# Shaping a minibinder for a GatB/YqeY domain protein

A methionine sits in the loop that links the helical stretches of this binding site, with a mix of greasy and charged side chains on either side. It belongs to our target, a GatB/YqeY domain-containing protein from Sulfurimonas sp., and the sequence shown may be just one domain of it.

Target: MLLRETINQDVKTAMKAKDTKKRDALRLLTSAFKQIEVDERKELSDEDVIKIIQKQVKSRNDSIVQYKVAGRDDLMQVELDEIAFYMPYLPAQMSDEELSSAVSAIIQEVG

Starting minibinder, 94 residues: SDIEDEIRYRIKLIDAAFEYLKKNPDPEVQEVLDFYDAFKYLYDKRKDDDDDDDDDDTDKQDPIMIPVQNYMLRQVVELLEKIKKKKKKKKKKQ

Backbone model:
Amino acid sequence: MLLRETINQDVKTAMKAKDTKKRDALRLLTSAFKQIEVDERKELSDEDVIKIIQKQVKSRNDSIVQYKVAGRDDLMQVELDEIAFYMPYLPAQMSDEELSSAVSAIIQEVG
Amino acid sequence: SDIEDEIRYRIKLIDAAFEYLKKNPDPEVQEVLDFYDAFKYLYDKRKDDDDDDDDDDTDKQDPIMIPVQNYMLRQVVELLEKIKKKKKKKKKKQ
Repeated sequence: MLLRETINQDVKTAMKAKDTKKRDALRLLTSAFKQIEVDERKELSDEDVIKIIQKQVKSRNDSIVQYKVAGRDDLMQVELDEIAFYMPYLPAQMSDEELSSAVSAIIQEVG
Repeated sequence: SDIEDEIRYRIKLIDAAFEYLKKNPDPEVQEVLDFYDAFKYLYDKRKDDDDDDDDDDTDKQDPIMIPVQNYMLRQVVELLEKIKKKKKKKKKKQ
């Protein structure tokens, strides 16, 4: 199943579970997909969807930093929650074990 | 719990990596450090907040903490790999 369709289904699942935070976070993703389809006049591949999600995560990263400067801890938490909802859709470049091993090996090399 | 131990291990790993990254400053490293500082601020503030809830706070954090820590670890690995490649290229040109 296409990644975009998985996300669309997960919006429906979150709606049925009354998980409003997850529903709203995922709707922001699907809105971004629709906007880019209009702007670029093309159908989105899974690779395109992944790049969009990465950009949405980056945007939230930037917002958290700015909200910290503004003293808006409430908004920081909202952005953090949204990153947590988006991360599972990104392909694992490394397993969690491989990731820990890579970081540990690099730290040992430099420490 | 095992989940709390994993969160603590990941925090220690990220802290050590960022101590190294601070020694190699550039704008891309600074972006990752700024996010890490914001994450730690919220994490530490939750420990300093009001009365304890009747529930364990680690249960409320589990859905968020591991995915966000994975995000930070992926950013760290990417930066460390870029630094490693730059050092190899400089040695070849020397």

All structures and changes in binding here come from computation, not experiment.

Each step makes replacements in the parent sequence, the best design so far, and they carry forward only if predicted binding improves. Replaced residues are always the binder's, and the residues they touch are the target's.

## 1. Positions 38 and 45

Q: On binder helix 2, Ala38 rests against the target's Lys68, and Lys45 forms a salt bridge with Asp73. What happens on changing alanine 38 to proline and lysine 45 to alanine?

A: The variant is predicted to bind far worse, and no reliable bound arrangement emerges. Proline probably distorts the helix, while alanine cannot pair with a charge. Either could be responsible.

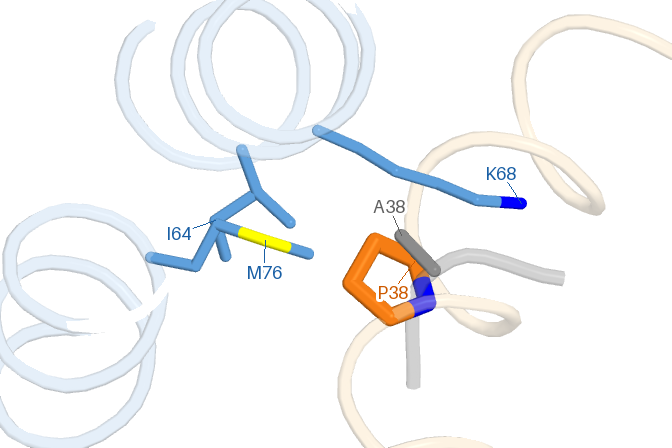
Alanine 38 to proline, overlaid on the parent's pose, with the old side chain gray, the new one orange and target Ile64, Lys68 and Met76 blue. Throughout, dashed lines are the polar contacts of just the one model drawn; the text follows the consensus of the predictions, so the two can differ.

## 2. Positions 39, 71 and 73

Q: Phe39 touches Leu80, Leu73 touches Leu99 and Val103, and Tyr71 lies against Val57 and Met87 while hydrogen bonding to Asn61. What about phenylalanine 39 to methionine, tyrosine 71 to glutamine and leucine 73 to phenylalanine?

A: Predicted binding is greatly reduced. Phe73 keeps both partners, but Met39 has no stable contact and Gln71 only grazes the target. Losing two aromatic rings from helices 2 and 3 is the likely cost.

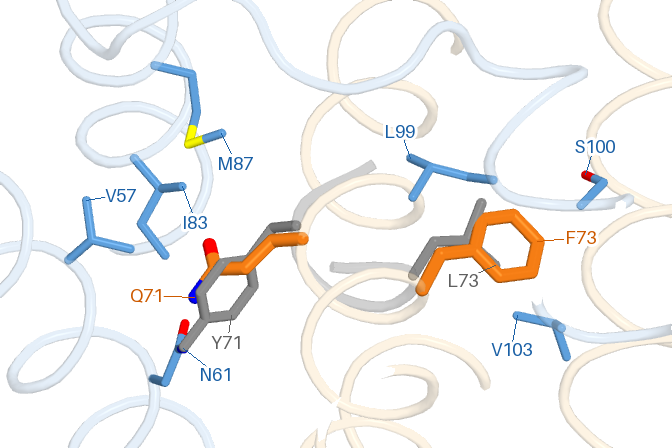
Tyrosine 71 to glutamine and leucine 73 to phenylalanine, near target Asn61, Met87, Leu99 and Val103.

## 3. Positions 9, 34 and 37

Q: Tyr9 brushes Ser100 and Ser104, Asp34 sits against Val65, and Asp37 skims Lys68. How do tyrosine 9 to histidine, aspartate 34 to glutamate and aspartate 37 to serine fare?

A: This is a poorer predicted binder. The new side chains make much the same contacts, which explains little. Elsewhere, binder Leu13, Ala16 and Val77 lose some packing, perhaps reflecting a small shift.

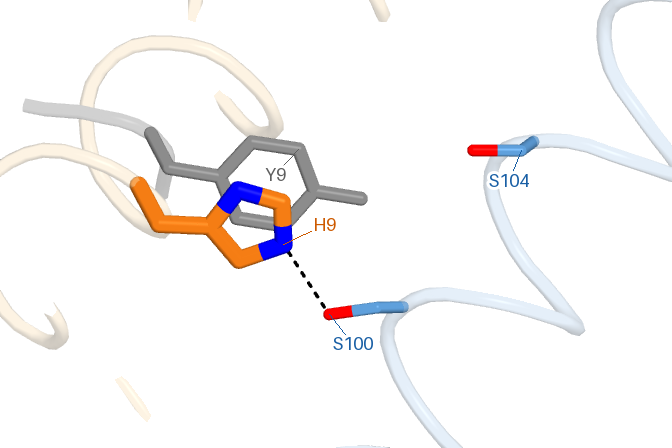
Tyrosine 9 to histidine, beside target Ser100 and Ser104.

## 4. Positions 74 and 80

Q: On helix 3, Arg74 lies on Met87 and hydrogen bonds to the Pro91 backbone, while binder Leu80 touches Ile106. What follows from arginine 74 to alanine and leucine 80 to arginine?

A: The pair is predicted to be harmful. Arg80 retains Ile106 and adds a salt bridge to Glu109, but Ala74 touches only Gln93. The new charge pair apparently cannot offset the lost hydrogen bond and packing.

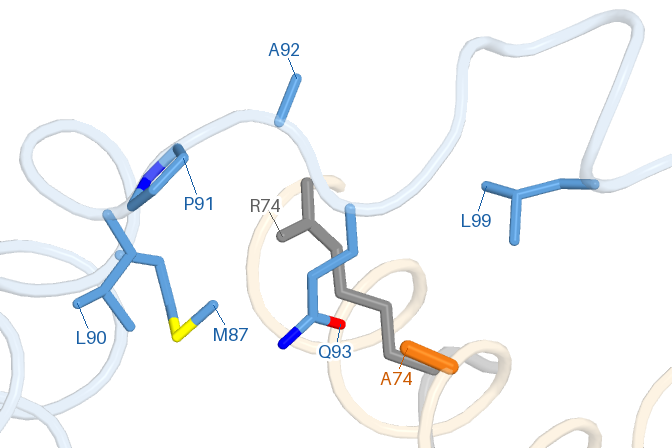
Arginine 74 to alanine, near target Met87, Pro91 and Gln93.

## 5. Positions 67 and 77

Q: Also on helix 3, Pro67 touches Ala84 and Val77 touches Leu99. What comes of proline 67 to isoleucine and valine 77 to leucine?

A: Predicted binding is improved, and this becomes the parent sequence. Ile67 reaches Met87 as well as Ala84, and Leu77 nestles among Met94, Leu99, Ala102 and Val103. Both plausibly bury more hydrophobic surface, and removing proline may steady the helix.

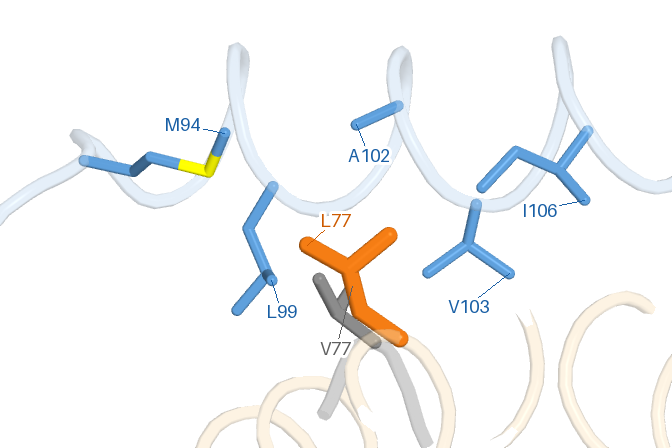
Valine 77 to leucine, among target Met94, Leu99, Ala102 and Val103.

## 6. Positions 24, 70 and 84

Q: Loop residue Asn24 has no lasting contact, Asn70 hydrogen bonds to Asp96, and Lys84 pairs with Glu109. What about asparagine 24 to tyrosine, asparagine 70 to arginine and lysine 84 to arginine?

A: Predicted binding is essentially unchanged, so the parent sequence stays. Tyr24 remains unengaged, while Arg70 and Arg84 form salt bridges with Asp96 and Glu109. These look like even trades between polar interactions.

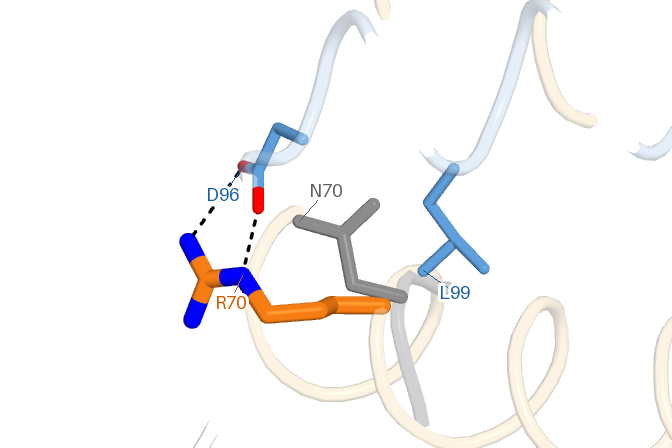
Asparagine 70 to arginine, beside target Asp96 and Leu99.

## 7. Positions 20 and 36

Q: Tyr20 on helix 1 leans on Val110, and Tyr36 has no regular partner. What do tyrosine 20 to isoleucine and tyrosine 36 to phenylalanine do?

A: They are predicted to be harmless, but bring no clear gain and are dropped. Ile20 touches Ile107 and Gly111 instead, and Phe36 stays out of contact. Neither position seems to require tyrosine.

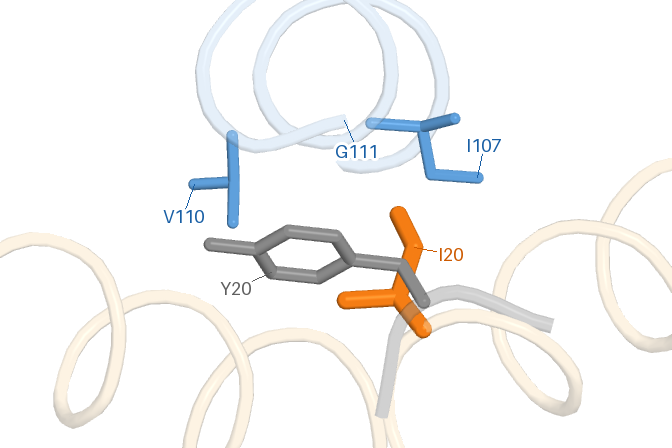
Tyrosine 20 to isoleucine, near target Ile107, Val110 and Gly111.

## 8. Positions 31, 46 and 61

Q: Glu31 pairs with Lys58 near the like-charged Asp62, Arg46 has no stable contact, and Gln61 hydrogen bonds to Gln77. What happens with glutamate 31 to aspartate, arginine 46 to leucine and glutamine 61 to glutamate?

A: The design is predicted to bind worse. Asp31 loses the salt bridge, probably because it is shorter, and Leu46 and Glu61 merely brush Gln77. The two missing polar links may explain the decline.

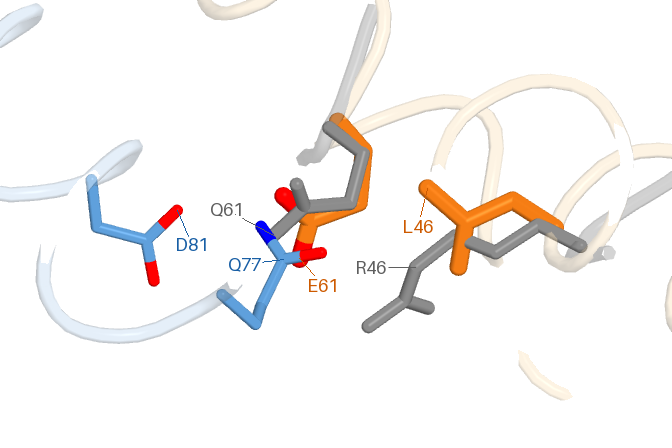
Glutamine 61 to glutamate and arginine 46 to leucine, near target Gln77 and Asp81.

## 9. Positions 37 and 77

Q: Asp37 skims Lys68, and Leu77 contacts Met94, Leu99, Ala102 and Val103. What is the effect of aspartate 37 to glutamate and leucine 77 to valine?

A: Predicted binding is reduced. Glu37 still only skims Lys68, while Val77 hardly reaches the hydrophobic pocket. This suggests that leucine's extra carbon contributes to the gain in step 5.

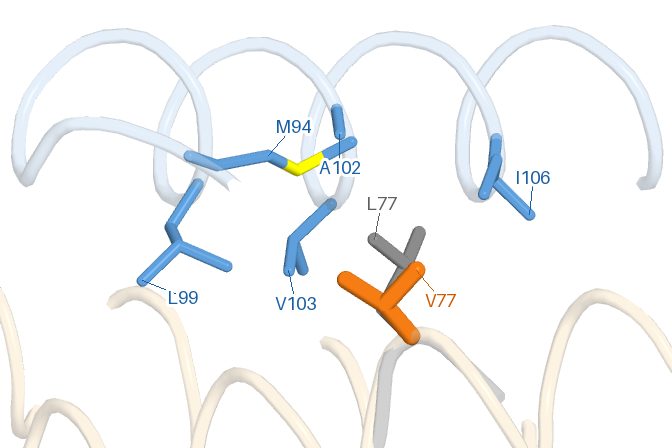
Leucine 77 to valine, among target Met94, Leu99, Ala102 and Val103.

## 10. Positions 20, 41 and 73

Q: Tyr41 lies against Lys68 and Met76 and hydrogen bonds to Asp73. Tyr20 touches Val110, and Leu73 touches Leu99 and Val103. How about tyrosine 20 to methionine, tyrosine 41 to leucine and leucine 73 to isoleucine?

A: The result is a much poorer predicted binder. Met20 and Ile73 hold on to the old partners, but Leu41 loses Asp73 altogether. That makes position 41 the leading suspect, though binder Leu77 also slips off Leu99.

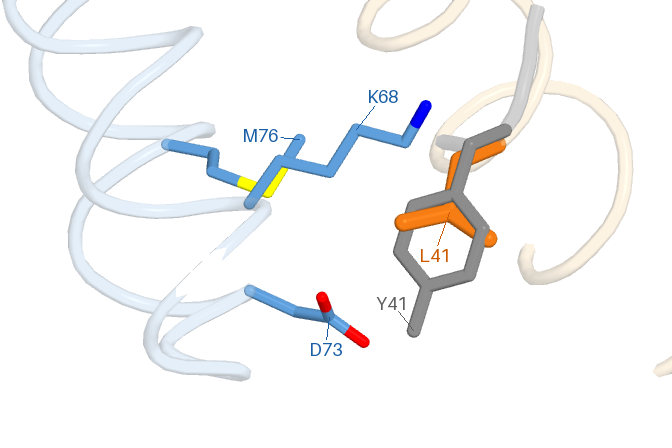
Tyrosine 41 to leucine, beside target Lys68, Asp73 and Met76.

## 11. Positions 16, 73 and 77

Q: Ala16 touches Ile107, Leu73 covers Leu99 and Val103, and Leu77 fills the pocket by Met94. What follows from alanine 16 to tryptophan, leucine 73 to methionine and leucine 77 to glutamate?

A: Together they are predicted to be very harmful. Trp16 adds Ser104, Met73 trades Val103 for Ser100, and Glu77 retains only Met94. A carboxylate is costly to strip of water, so it probably suits this greasy pocket badly.

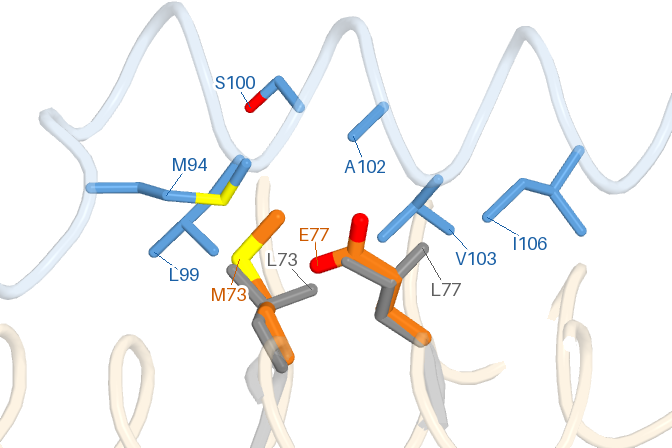
Leucine 77 to glutamate and leucine 73 to methionine, near target Met94, Leu99, Ser100 and Val103.

## 12. Positions 10, 35 and 68

Q: Arg10 grazes Asp96 and Ser100, Phe35 sits among Asn61, Ile64 and Ile83, and Val68 touches Leu80. What about arginine 10 to tyrosine, phenylalanine 35 to tyrosine and valine 68 to serine?

A: Predicted binding is sharply reduced. Tyr10 finds Leu99, but Ser68 loses its contact, and Tyr35 leaves both isoleucines while hydrogen bonding to Lys58 and Asp62. Polar bonds seem a poor exchange for hydrophobic packing here.

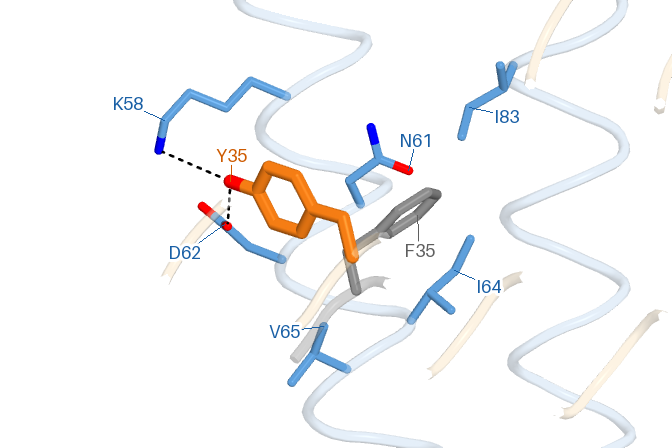
Phenylalanine 35 to tyrosine, near target Lys58, Asp62, Ile64 and Ile83.

## 13. Positions 41, 75 and 84

Q: Tyr41 hydrogen bonds to Asp73, Gln75 brushes Asn61, and Lys84 pairs with Glu109. How do tyrosine 41 to phenylalanine, glutamine 75 to aspartate and lysine 84 to arginine fare?

A: This variant is predicted to bind much worse. Phe41 keeps the packing without the hydrogen bond, and Asp75 has no lasting contact. Arg84 keeps its salt bridge and is tolerated in step 6, so the missing hydroxyl is a likely cause, although Asp75 may contribute.

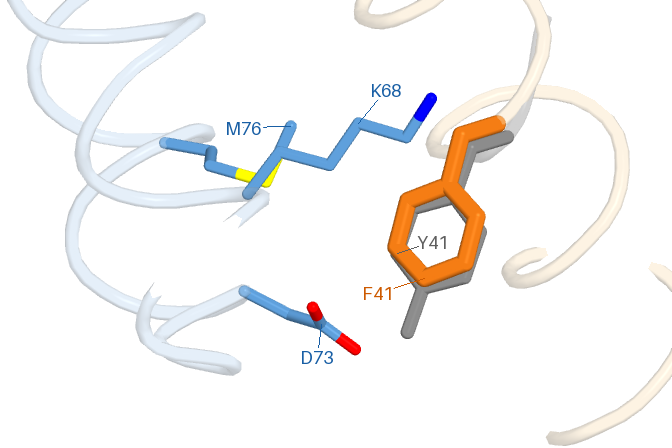
Tyrosine 41 to phenylalanine, beside target Lys68, Asp73 and Met76.

## 14. Positions 17, 35 and 67

Q: Ala17 touches Ile107, Phe35 contacts Asn61, Ile64 and Ile83, and Ile67 spans Ala84 and Met87. What comes of alanine 17 to histidine, phenylalanine 35 to leucine and isoleucine 67 to valine?

A: A far poorer predicted binder results. Leu35 misses both isoleucines, and Val67 loses Ala84. His17 reaches Val103, which binder Leu13 gives up. Thinner packing and crowding along helix 1 could both play a part.

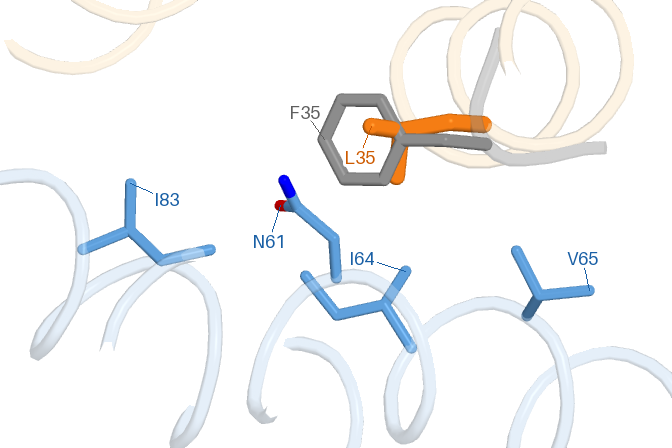
Phenylalanine 35 to leucine, near target Asn61, Ile64, Val65 and Ile83.

## 15. Positions 64 and 68

Q: Binder Ile64 rests on Asp81 and Ala84, and Val68 on Leu80. What happens with isoleucine 64 to methionine and valine 68 to tyrosine?

A: Predicted binding is greatly reduced, even though Met64 adds Phe85 and Tyr68 still touches Leu80. Binder Phe35 loses Ile83, so the added bulk may disturb neighbouring packing, but the contacts give no firm explanation.

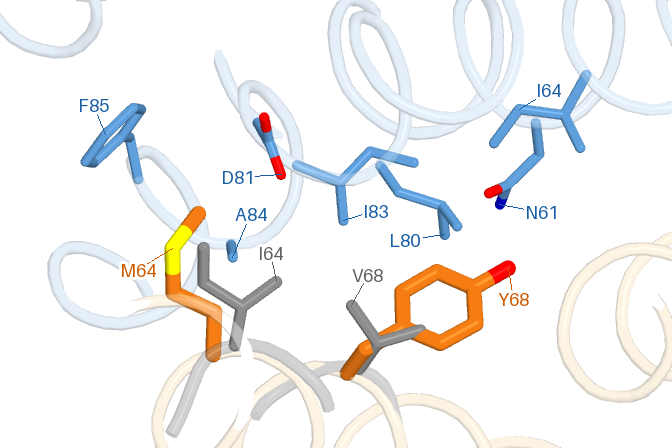
Valine 68 to tyrosine and isoleucine 64 to methionine, near target Leu80, Ile83, Ala84 and Phe85.

## 16. Positions 20, 64 and 76

Q: Tyr20 touches Val110, binder Ile64 meets Asp81 and Ala84, and Val76 grazes Val103. What do tyrosine 20 to valine, isoleucine 64 to alanine and valine 76 to isoleucine do?

A: They are predicted to be helpful, and all three enter the parent sequence. Each new side chain touches the target only lightly, so their own contacts do not explain the gain. The binder may settle differently, since its Tyr9, Asn70 and Glu81 now rest on Ser100, Leu99 and Ile106, respectively.

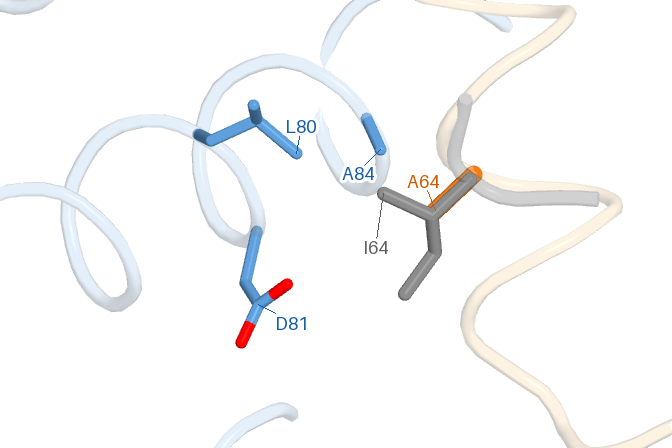
Isoleucine 64 to alanine, beside target Leu80, Asp81 and Ala84.

## 17. Positions 66 and 77

Q: Ile66 skims Asp96, and Leu77 now contacts Met94, Ala102 and Val103. What about isoleucine 66 to lysine and leucine 77 to threonine?

A: The design is predicted to bind far worse. Lys66 gains a salt bridge to Asp96, but Thr77 makes only glancing contacts. Threonine is probably too short and too polar for the pocket.

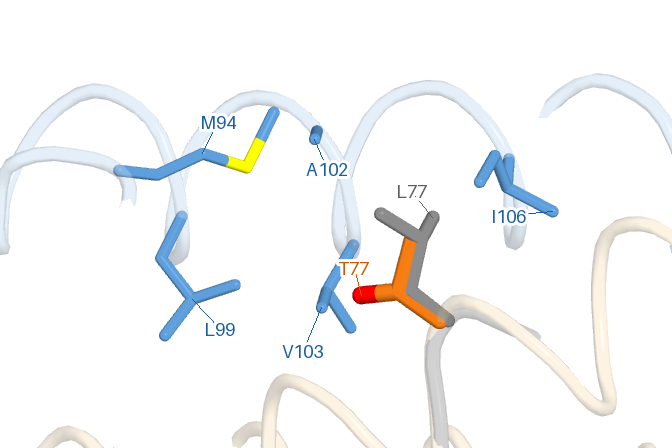
Leucine 77 to threonine, among target Met94, Leu99, Ala102 and Val103.

## 18. Positions 16, 77 and 80

Q: Ala16 brushes Ile107, Leu77 sits by Met94, Ala102 and Val103, and binder Leu80 lies on Ile106. What follows from alanine 16 to valine, leucine 77 to serine and leucine 80 to glycine?

A: The set is predicted to be very harmful. Val16 meets Ile107 more fully, but Ser77 and Gly80 scarcely reach the target. Removing both leucines likely leaves hydrophobic surface uncovered, and glycine may loosen helix 3.

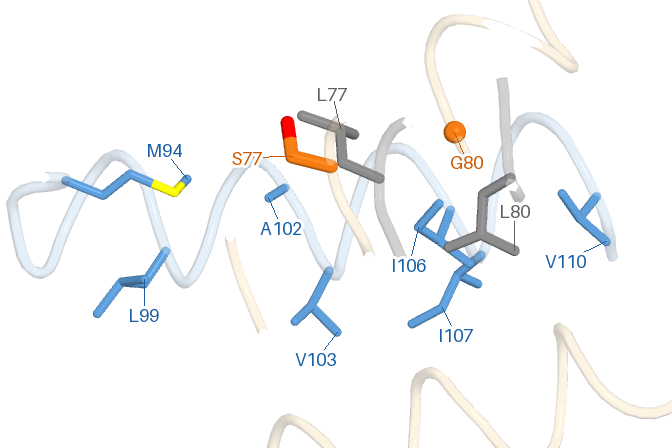
Leucine 77 to serine and leucine 80 to glycine, near target Met94, Ala102 and Ile106.

## What this target wants

The best design comes from step 16 and is predicted to bind far better than the start. It carries Ile67 and Leu77 from step 5, plus Val20, Ala64 and Ile76.

Final sequence: SDIEDEIRYRIKLIDAAFEVLKKNPDPEVQEVLDFYDAFKYLYDKRKDDDDDDDDDDTDKQDPAMIIVQNYMLRQILELLEKIKKKKKKKKKKQ

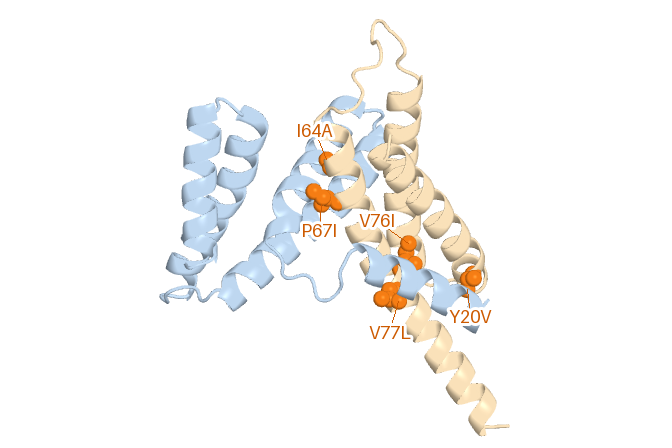
The final complex, with the target pale blue, the binder pale orange and side chains that differ from the start as orange spheres.

Every step combines replacements, so preferences at single positions are inferences. On binder helix 3, the predictions favor leucine at 77, reaching target Met94, Ala102 and Val103. Variants with valine, threonine, serine or glutamate there all do worse. They also favor isoleucine at 67 against Ala84 and Met87, a compact valine at 68, tyrosine at 71 bonding to Asn61, arginine at 74, and leucines at 73 and 80.

On binder helix 2, the predictions favor phenylalanine at 35 against target Ile64 and Ile83, and tyrosine at 41 with its hydroxyl on Asp73. Around this core, binder Glu31, Lys45 and Lys84 meet opposite charges, while positions 20 and 64 accept smaller side chains.

The predictions argue against proline within helix 2, extra bulk at 64 and 68 together, and short or polar side chains facing the hydrophobic patches, even when a new salt bridge or hydrogen bond comes with them.